The target is a DNA topoisomerase type IA zinc finger domain-containing protein from Bacilli, possibly a single domain of it.

Target sequence: MIGTCPKCQHHIVDKGEFLGCDNYPECKFTLPKKWSGKTIPKKNIQELLEKGTTSEIKGFKSKKGKNFNAKLKIVENRVTFDFDK

Starting nanobody, numbered sequentially along the chain: EVQLVESGGGLVQAGDSLRLSCTASGRTIDDYDVAWFRQAPGKEREFVSVIYRDRGPDDYADSVRGRFSISADSAKNTVYLQMNSLKPEDTAVYYCAVVPKGVYVPPFFSEQYDHWGQGTQVTVSS

All structures and binding outcomes here are computed predictions, and none comes from a laboratory measurement.

## Variant 1: P107K + F108D

P107K + F108D, in the binder's CDR3, is predicted to boost binding over the starting design. F108 rested against target F18, whereas D108 has no lasting contact, and position 107 has none as either proline or lysine. The ring at 108 therefore looks dispensable, though the contacts do not explain the gain and neither swap can be credited alone. Both carry forward, making this the incumbent, the best design so far.

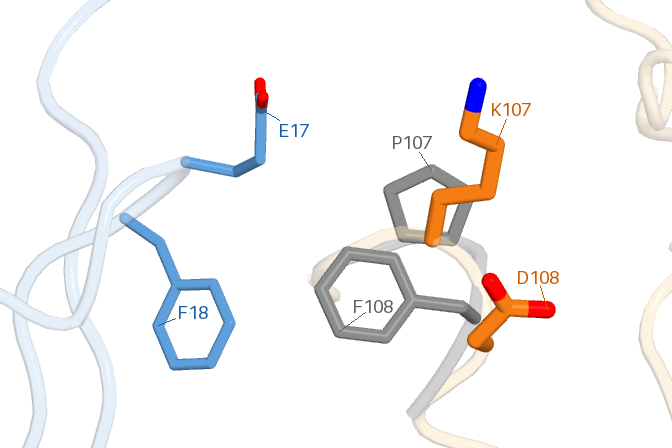
P107K + F108D near target E17 and F18, with old side chains in gray, new ones in orange and target residues in blue. Only one of the repeated predictions is pictured each time, with dashes for its possible hydrogen bonds; some don't hold up in repeat predictions, and the text doesn't count them.

## Variant 2: P100N + G102P

With P100N + G102P in CDR3, predicted binding diminishes sharply, and the nanobody cannot be placed reliably on the target. In the incumbent, P100 only grazes target R78, while G102 forms a backbone-to-backbone hydrogen bond with target F81. Proline lacks an amide hydrogen and restricts the backbone, so it could disrupt that pairing. Removing the proline at 100 may also loosen the loop. Both swaps are dropped.

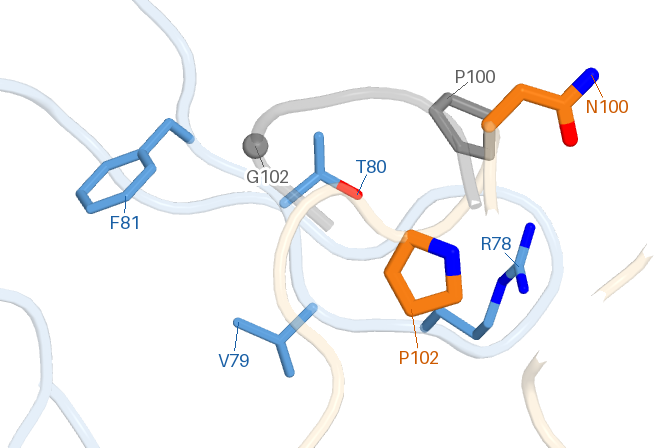
P100N + G102P laid onto the incumbent's pose, beside target R78, V79, T80 and F81.

## Variant 3: D58Y

The CDR2 swap D58Y is predicted to diminish binding greatly. D58 forms a salt bridge with target K63, which a neutral, bulky tyrosine cannot reproduce. The variant has no dependable pose in which to inspect new contacts, but this single swap suggests that the small acidic side chain helps anchor CDR2. The incumbent keeps D58.

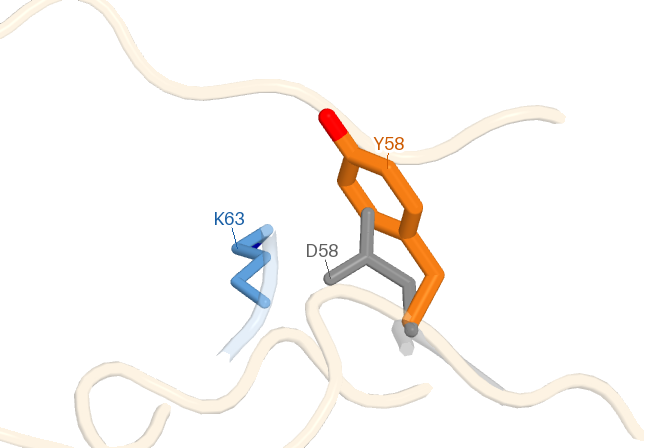
D58Y laid onto the incumbent's pose, next to target K63.

## Variant 4: R53V

R53V, also in CDR2, leaves predicted binding essentially unchanged. The arginine merely brushes target K63, and the valine makes no persistent contact. Nearby, binder R55 gains a hydrogen bond to target S36, with no evident benefit. Position 53 seems peripheral to the interface, and the incumbent stands.

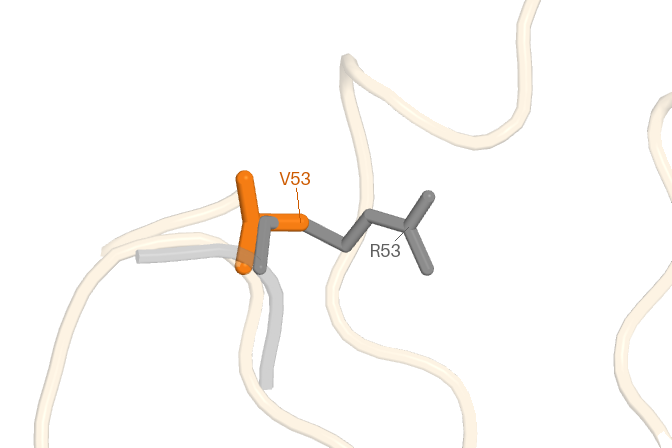
R53V, with no target residue near enough to be drawn.

## Variant 5: G102N

A boost in binding is predicted for G102N in CDR3. Asparagine preserves the backbone hydrogen bond that glycine made with target F81, and unlike proline it retains an amide hydrogen. No new contact at this position accounts for the improvement. What the swap does show is that there is room for a side chain while the backbone pairing survives. N102 joins the incumbent.

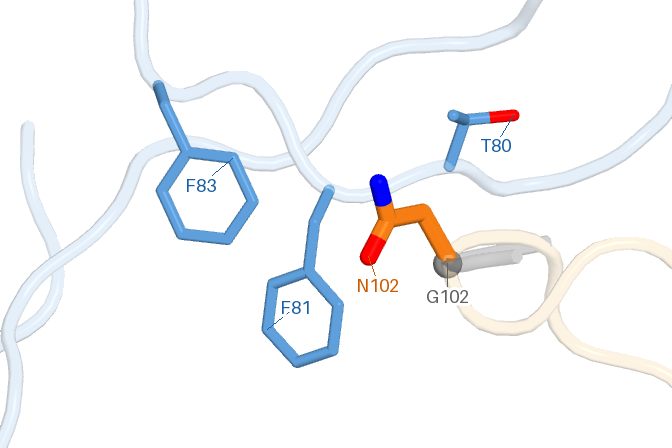
G102N alongside target T80, F81 and F83.

## Variant 6: D54S + G56V

Together, the CDR2 swaps D54S + G56V are predicted to diminish binding. D54 paired backbone to backbone with target K63, and G56 only skimmed that residue. In the variant, S54 has a backbone hydrogen bond to K63 and touches target F83, while V56 lies against target S36 and F81. Binder R55 now pairs with the K63 backbone, and binder P57 meets target S62.

Added contacts need not mean a better fit. A branched valine in place of flexible glycine may force a less favorable loop shape, although the serine could also be responsible. Neither swap is kept.

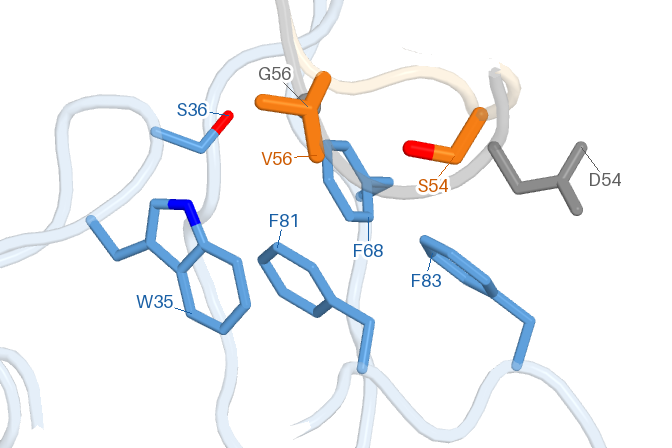
D54S + G56V, with the old binder laid onto the new pose, near target W35, S36, F68, F81 and F83.

## Variant 7: R55I + Q112G

R55I in CDR2 + Q112G in CDR3 is predicted to boost binding. R55 lay against target S36, F68 and F81, its backbone hydrogen-bonded to S36. I55 nestles against target W35, S36 and F81, a largely aromatic patch that plausibly suits a compact hydrocarbon better than a charged arginine. Next door, the backbone of binder G56 gains hydrogen bonds to target S36 and the backbone of target K61. Binder N102 also comes to rest on F81.

Q112G gives up hydrogen bonds to the target's K28 backbone and to R78, leaving only a faint touch on R78. The CDR2 fit may outweigh that loss, but the swaps are not tested separately. Both enter the incumbent.

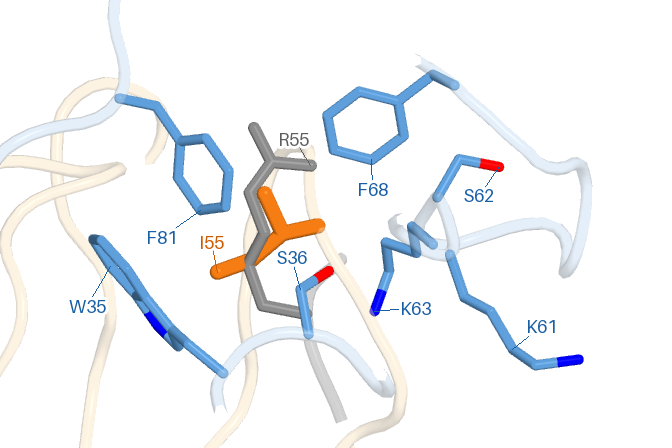
R55I among target W35, S36, K61, S62, K63, F68 and F81.

## Variant 8: Y52F

Predicted binding holds about level with Y52F in CDR2. The swap removes the tyrosine hydroxyl, but this residue hydrogen-bonds to target K63 through its backbone, and phenylalanine does the same. The hydroxyl appears to contribute little. With nothing gained, Y52 stays.

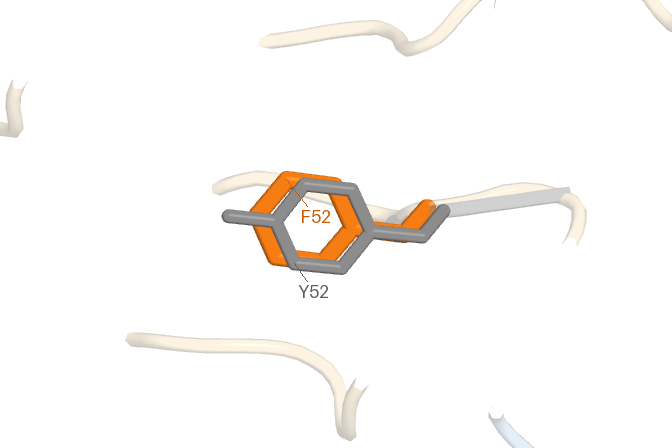
Y52F, with no target residue within drawing range.

## Variant 9: R53L + E111K

The pair R53L + E111K diminishes predicted binding. In CDR2, leucine grazes target K63 just as arginine did. In CDR3 the change is larger: E111 sat against target Y24 and K28, hydrogen-bonding to the tyrosine and forming a salt bridge with the lysine. K111 retains only contact with K28, now one positive side chain beside another. Since position 53 tolerated valine earlier, the charge reversal is the likelier cause. The incumbent is retained.

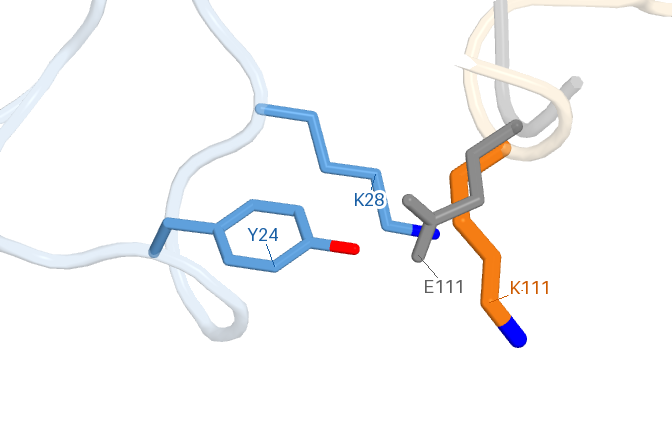
E111K facing target Y24 and K28.

## Variant 10: F109Y

For F109Y in CDR3, the prediction is no appreciable change in binding. F109 leans on target Y24, K28 and T30. Tyrosine keeps the T30 contact, reaches target F18 in place of Y24, and hydrogen-bonds to the K28 backbone. These exchanges seem to balance, suggesting that either aromatic ring can cover this surface. F109 remains.

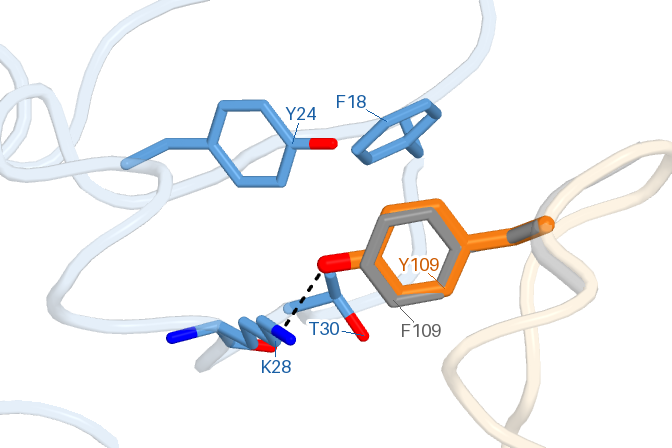
F109Y amid target F18, Y24, K28 and T30.

## Variant 11: N102E + Y104L

N102E + Y104L, both in CDR3, is predicted to diminish binding substantially. E102 keeps the backbone bond to target F81 but loses the incumbent asparagine's contacts with the target's F81 and F83. Y104 spanned target T30, L31, P32, W35 and V79. Leucine keeps P32, W35 and the backbone pairing with V79, but trades T30 and L31 for target L72, T80 and F81.

CDR2 shifts as well. Binder Y52, I55 and P57 pick up target W35, F83 and S36 respectively, while binder G56 loses its bond to S36. Leucine may be a poor substitute for the broad tyrosine ring, and glutamate may be unwelcome beside phenylalanines. Both swaps are discarded.

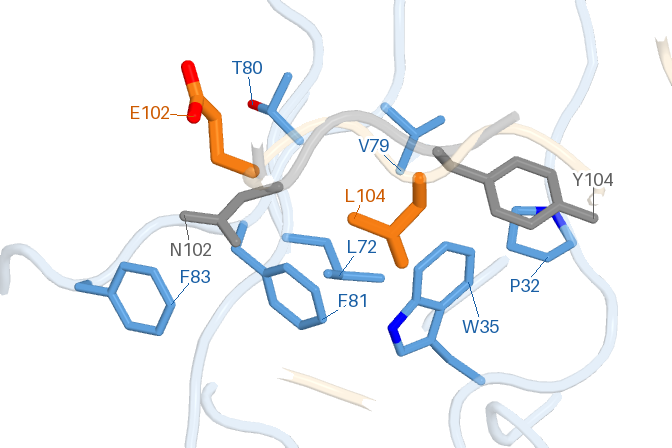
N102E + Y104L with target P32, W35, L72, V79, T80, F81 and F83.

## Variant 12: I55P + P106S

Binding is predicted to diminish steeply with I55P + P106S. In CDR2, P55 leaves target W35 and S36 for target F68 and F83, still touching F81, and pairs with the target's K63 backbone. Binder G56 loses its bond to target K61, and binder N102 loses F83.

In CDR3, P106 covered target F18 and T30, but serine reaches only F18. Binder F109 now touches F18 too, and binder D108 lies near target E17, where like charges may repel. Moving a proline into one loop and out of the other probably disturbs the shape of both. Neither swap advances.

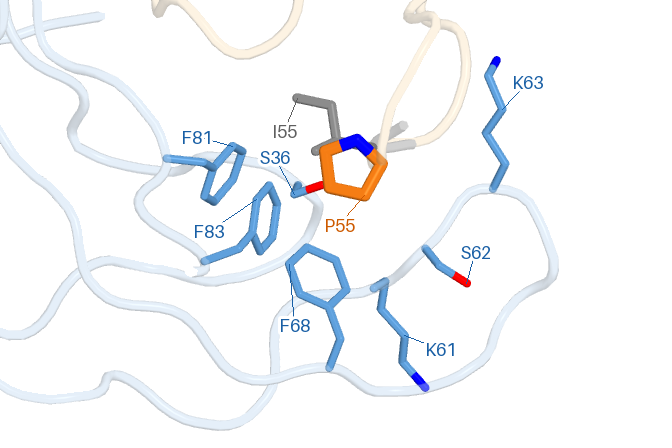
I55P surrounded by target S36, K61, S62, K63, F68, F81 and F83.

## Variant 13: G56L + F109G

G56L + F109G is predicted to diminish binding markedly. L56 touches target S36 but lacks glycine's backbone bonds to S36 and target K61. The rest of CDR2 rearranges: I55 leaves target W35 for F83 and the K63 backbone, P57 meets K63, and D58 loses its salt bridge to that lysine. In CDR3, N102 loses target F83, and G109 has no ring to cover target Y24, K28 and T30.

Either swap could be costly. As with valine earlier, a side chain at 56 accompanies a reorganized loop, hinting that glycine suits this turn. The incumbent is unchanged.

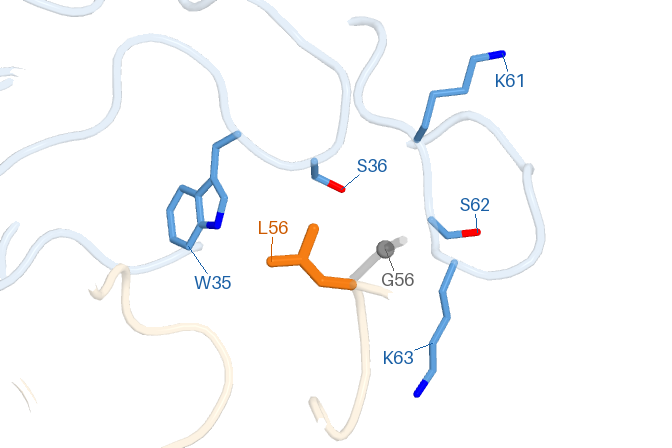
G56L near target W35, S36, K61, S62 and K63.

## Variant 14: D58R + F109L

Predicted binding diminishes severely for D58R + F109L, and no trustworthy pose emerges. D58R puts a positive charge where CDR2 had its salt bridge to target K63. F109L removes the CDR3 ring that lay across target Y24, K28 and T30. Because D58Y alone also left the pose uncertain, losing the aspartate could be explanation enough, and the leucine's own effect is unknown. Both are set aside.

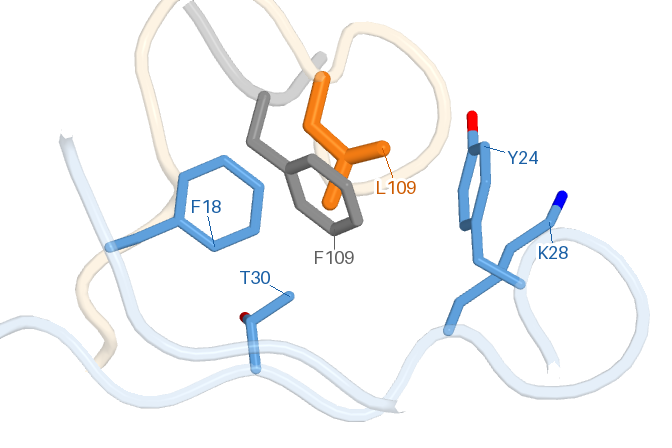
F109L beside target F18, Y24, K28 and T30.

## Variant 15: Y52L

Y52L is predicted to make little difference to binding. Leucine maintains the backbone hydrogen bond to target K63, as phenylalanine did. This CDR2 position evidently needs neither the hydroxyl nor the ring, as expected when the main chain makes the contact. The incumbent keeps its tyrosine.

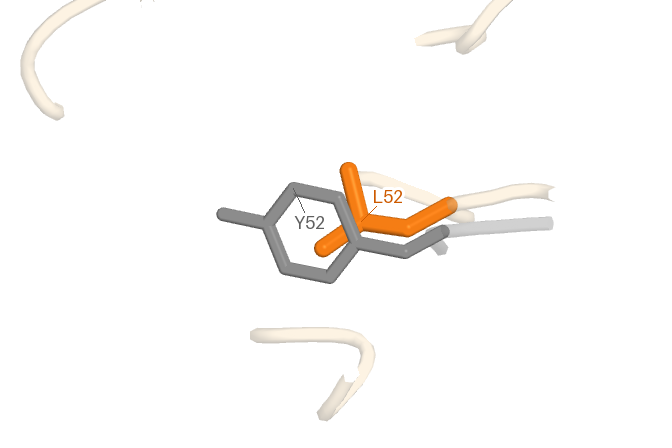
Y52L, with no target residue close enough to appear.

## Variant 16: Y52P + D54T

In CDR2, Y52P + D54T is predicted to diminish binding. P52 still has the backbone bond to target K63, and T54 brushes K63, where D54 brushed both it and target S62. The larger changes lie further along the loop. Binder I55 moves from target W35 to F83, and binder G56 loses its bonds to target S36 and K61. A rigid proline or a branched threonine may thus reshape the loop and displace its neighbors. The pair is not adopted.

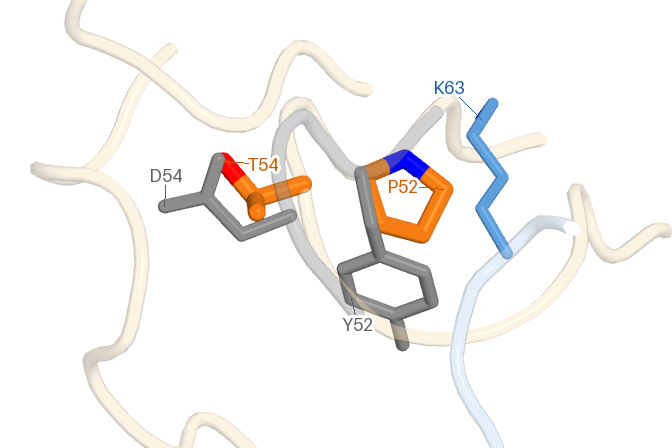
Y52P + D54T next to target K63.

## Variant 17: Y104H + P106I

The CDR3 combination Y104H + P106I greatly diminishes predicted binding. Histidine keeps target P32 and W35 and the backbone pairing with target V79 but, like leucine, misses target T30 and L31. I106 touches target F18 and T30 as proline did, though it cannot constrain the backbone in the same way. Binder F109 loses T30, and binder G56 loses its bonds to target S36 and K61. A smaller ring, a looser loop or both may unsettle the wider interface. Neither swap is retained.

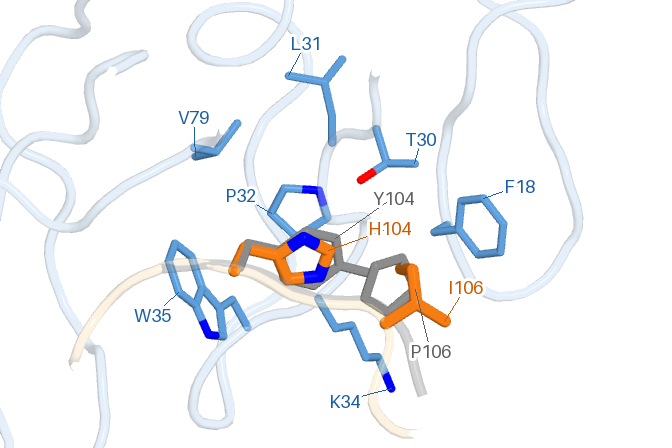
Y104H + P106I with target F18, T30, L31, P32, K34, W35 and V79.

## Variant 18: N102G

Restoring the original glycine with N102G leaves predicted binding much the same. The backbone bond to target F81 persists, the asparagine's contacts with target F81 and F83 disappear, and binder D54 picks up F83. The earlier benefit of asparagine may therefore depend on the surrounding sequence, or the new D54 contact may compensate. N102 stays in the incumbent.

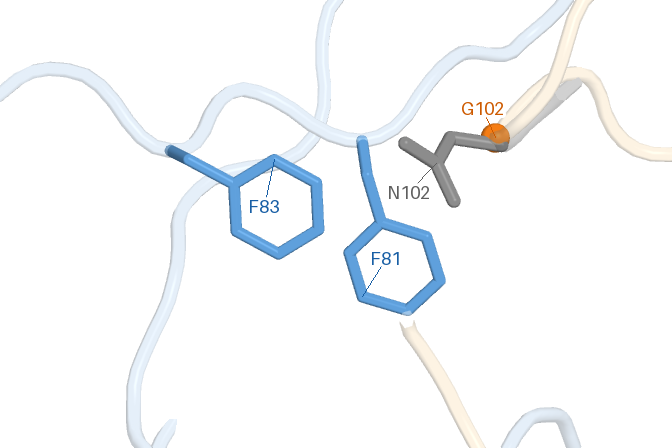
N102G beside target F81 and F83.

## The resulting design

The best design overall is variant 7, carrying R55I + N102 in place of G102 + P107K + F108D + Q112G. Its modelled interface is confident, and it is predicted to bind far better than the starting nanobody.

Final sequence: EVQLVESGGGLVQAGDSLRLSCTASGRTIDDYDVAWFRQAPGKEREFVSVIYRDIGPDDYADSVRGRFSISADSAKNTVYLQMNSLKPEDTAVYYCAVVPKNVYVPKDFSEGYDHWGQGTQVTVSS

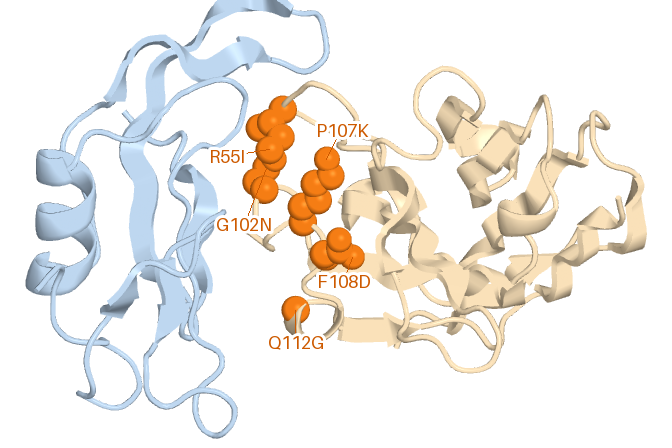
The whole final complex, with the target in pale blue, the binder in pale orange and side chains that differ from the start as orange spheres.

## What this target wants

The predictions favor a CDR3 that pairs its backbone with the target strand, through binder 102 to target F81 and binder 104 to target V79. Glycine or asparagine serves at 102. Tyrosine is favored at 104, spanning target T30, L31, P32 and W35, along with proline at 106 against target F18 and T30, although these positions were only altered in paired swaps. Phenylalanine or tyrosine fits at 109.

In CDR2, the predictions favor a compact hydrophobic side chain such as isoleucine at 55, against target W35 and F81, followed by a glycine whose backbone can reach target S36 and K61. Binder positions 52 and 53 are more permissive.

Acidic side chains suit the target's basic residues: binder D58 pairs with K63, E111 with K28, and the untested D114 with R78. The predictions argue most directly against losing D58. Judging from paired swaps, they also disfavor a positive charge at 111, bulk at 56, smaller residues at 104, and new prolines at 52, 55 or 102.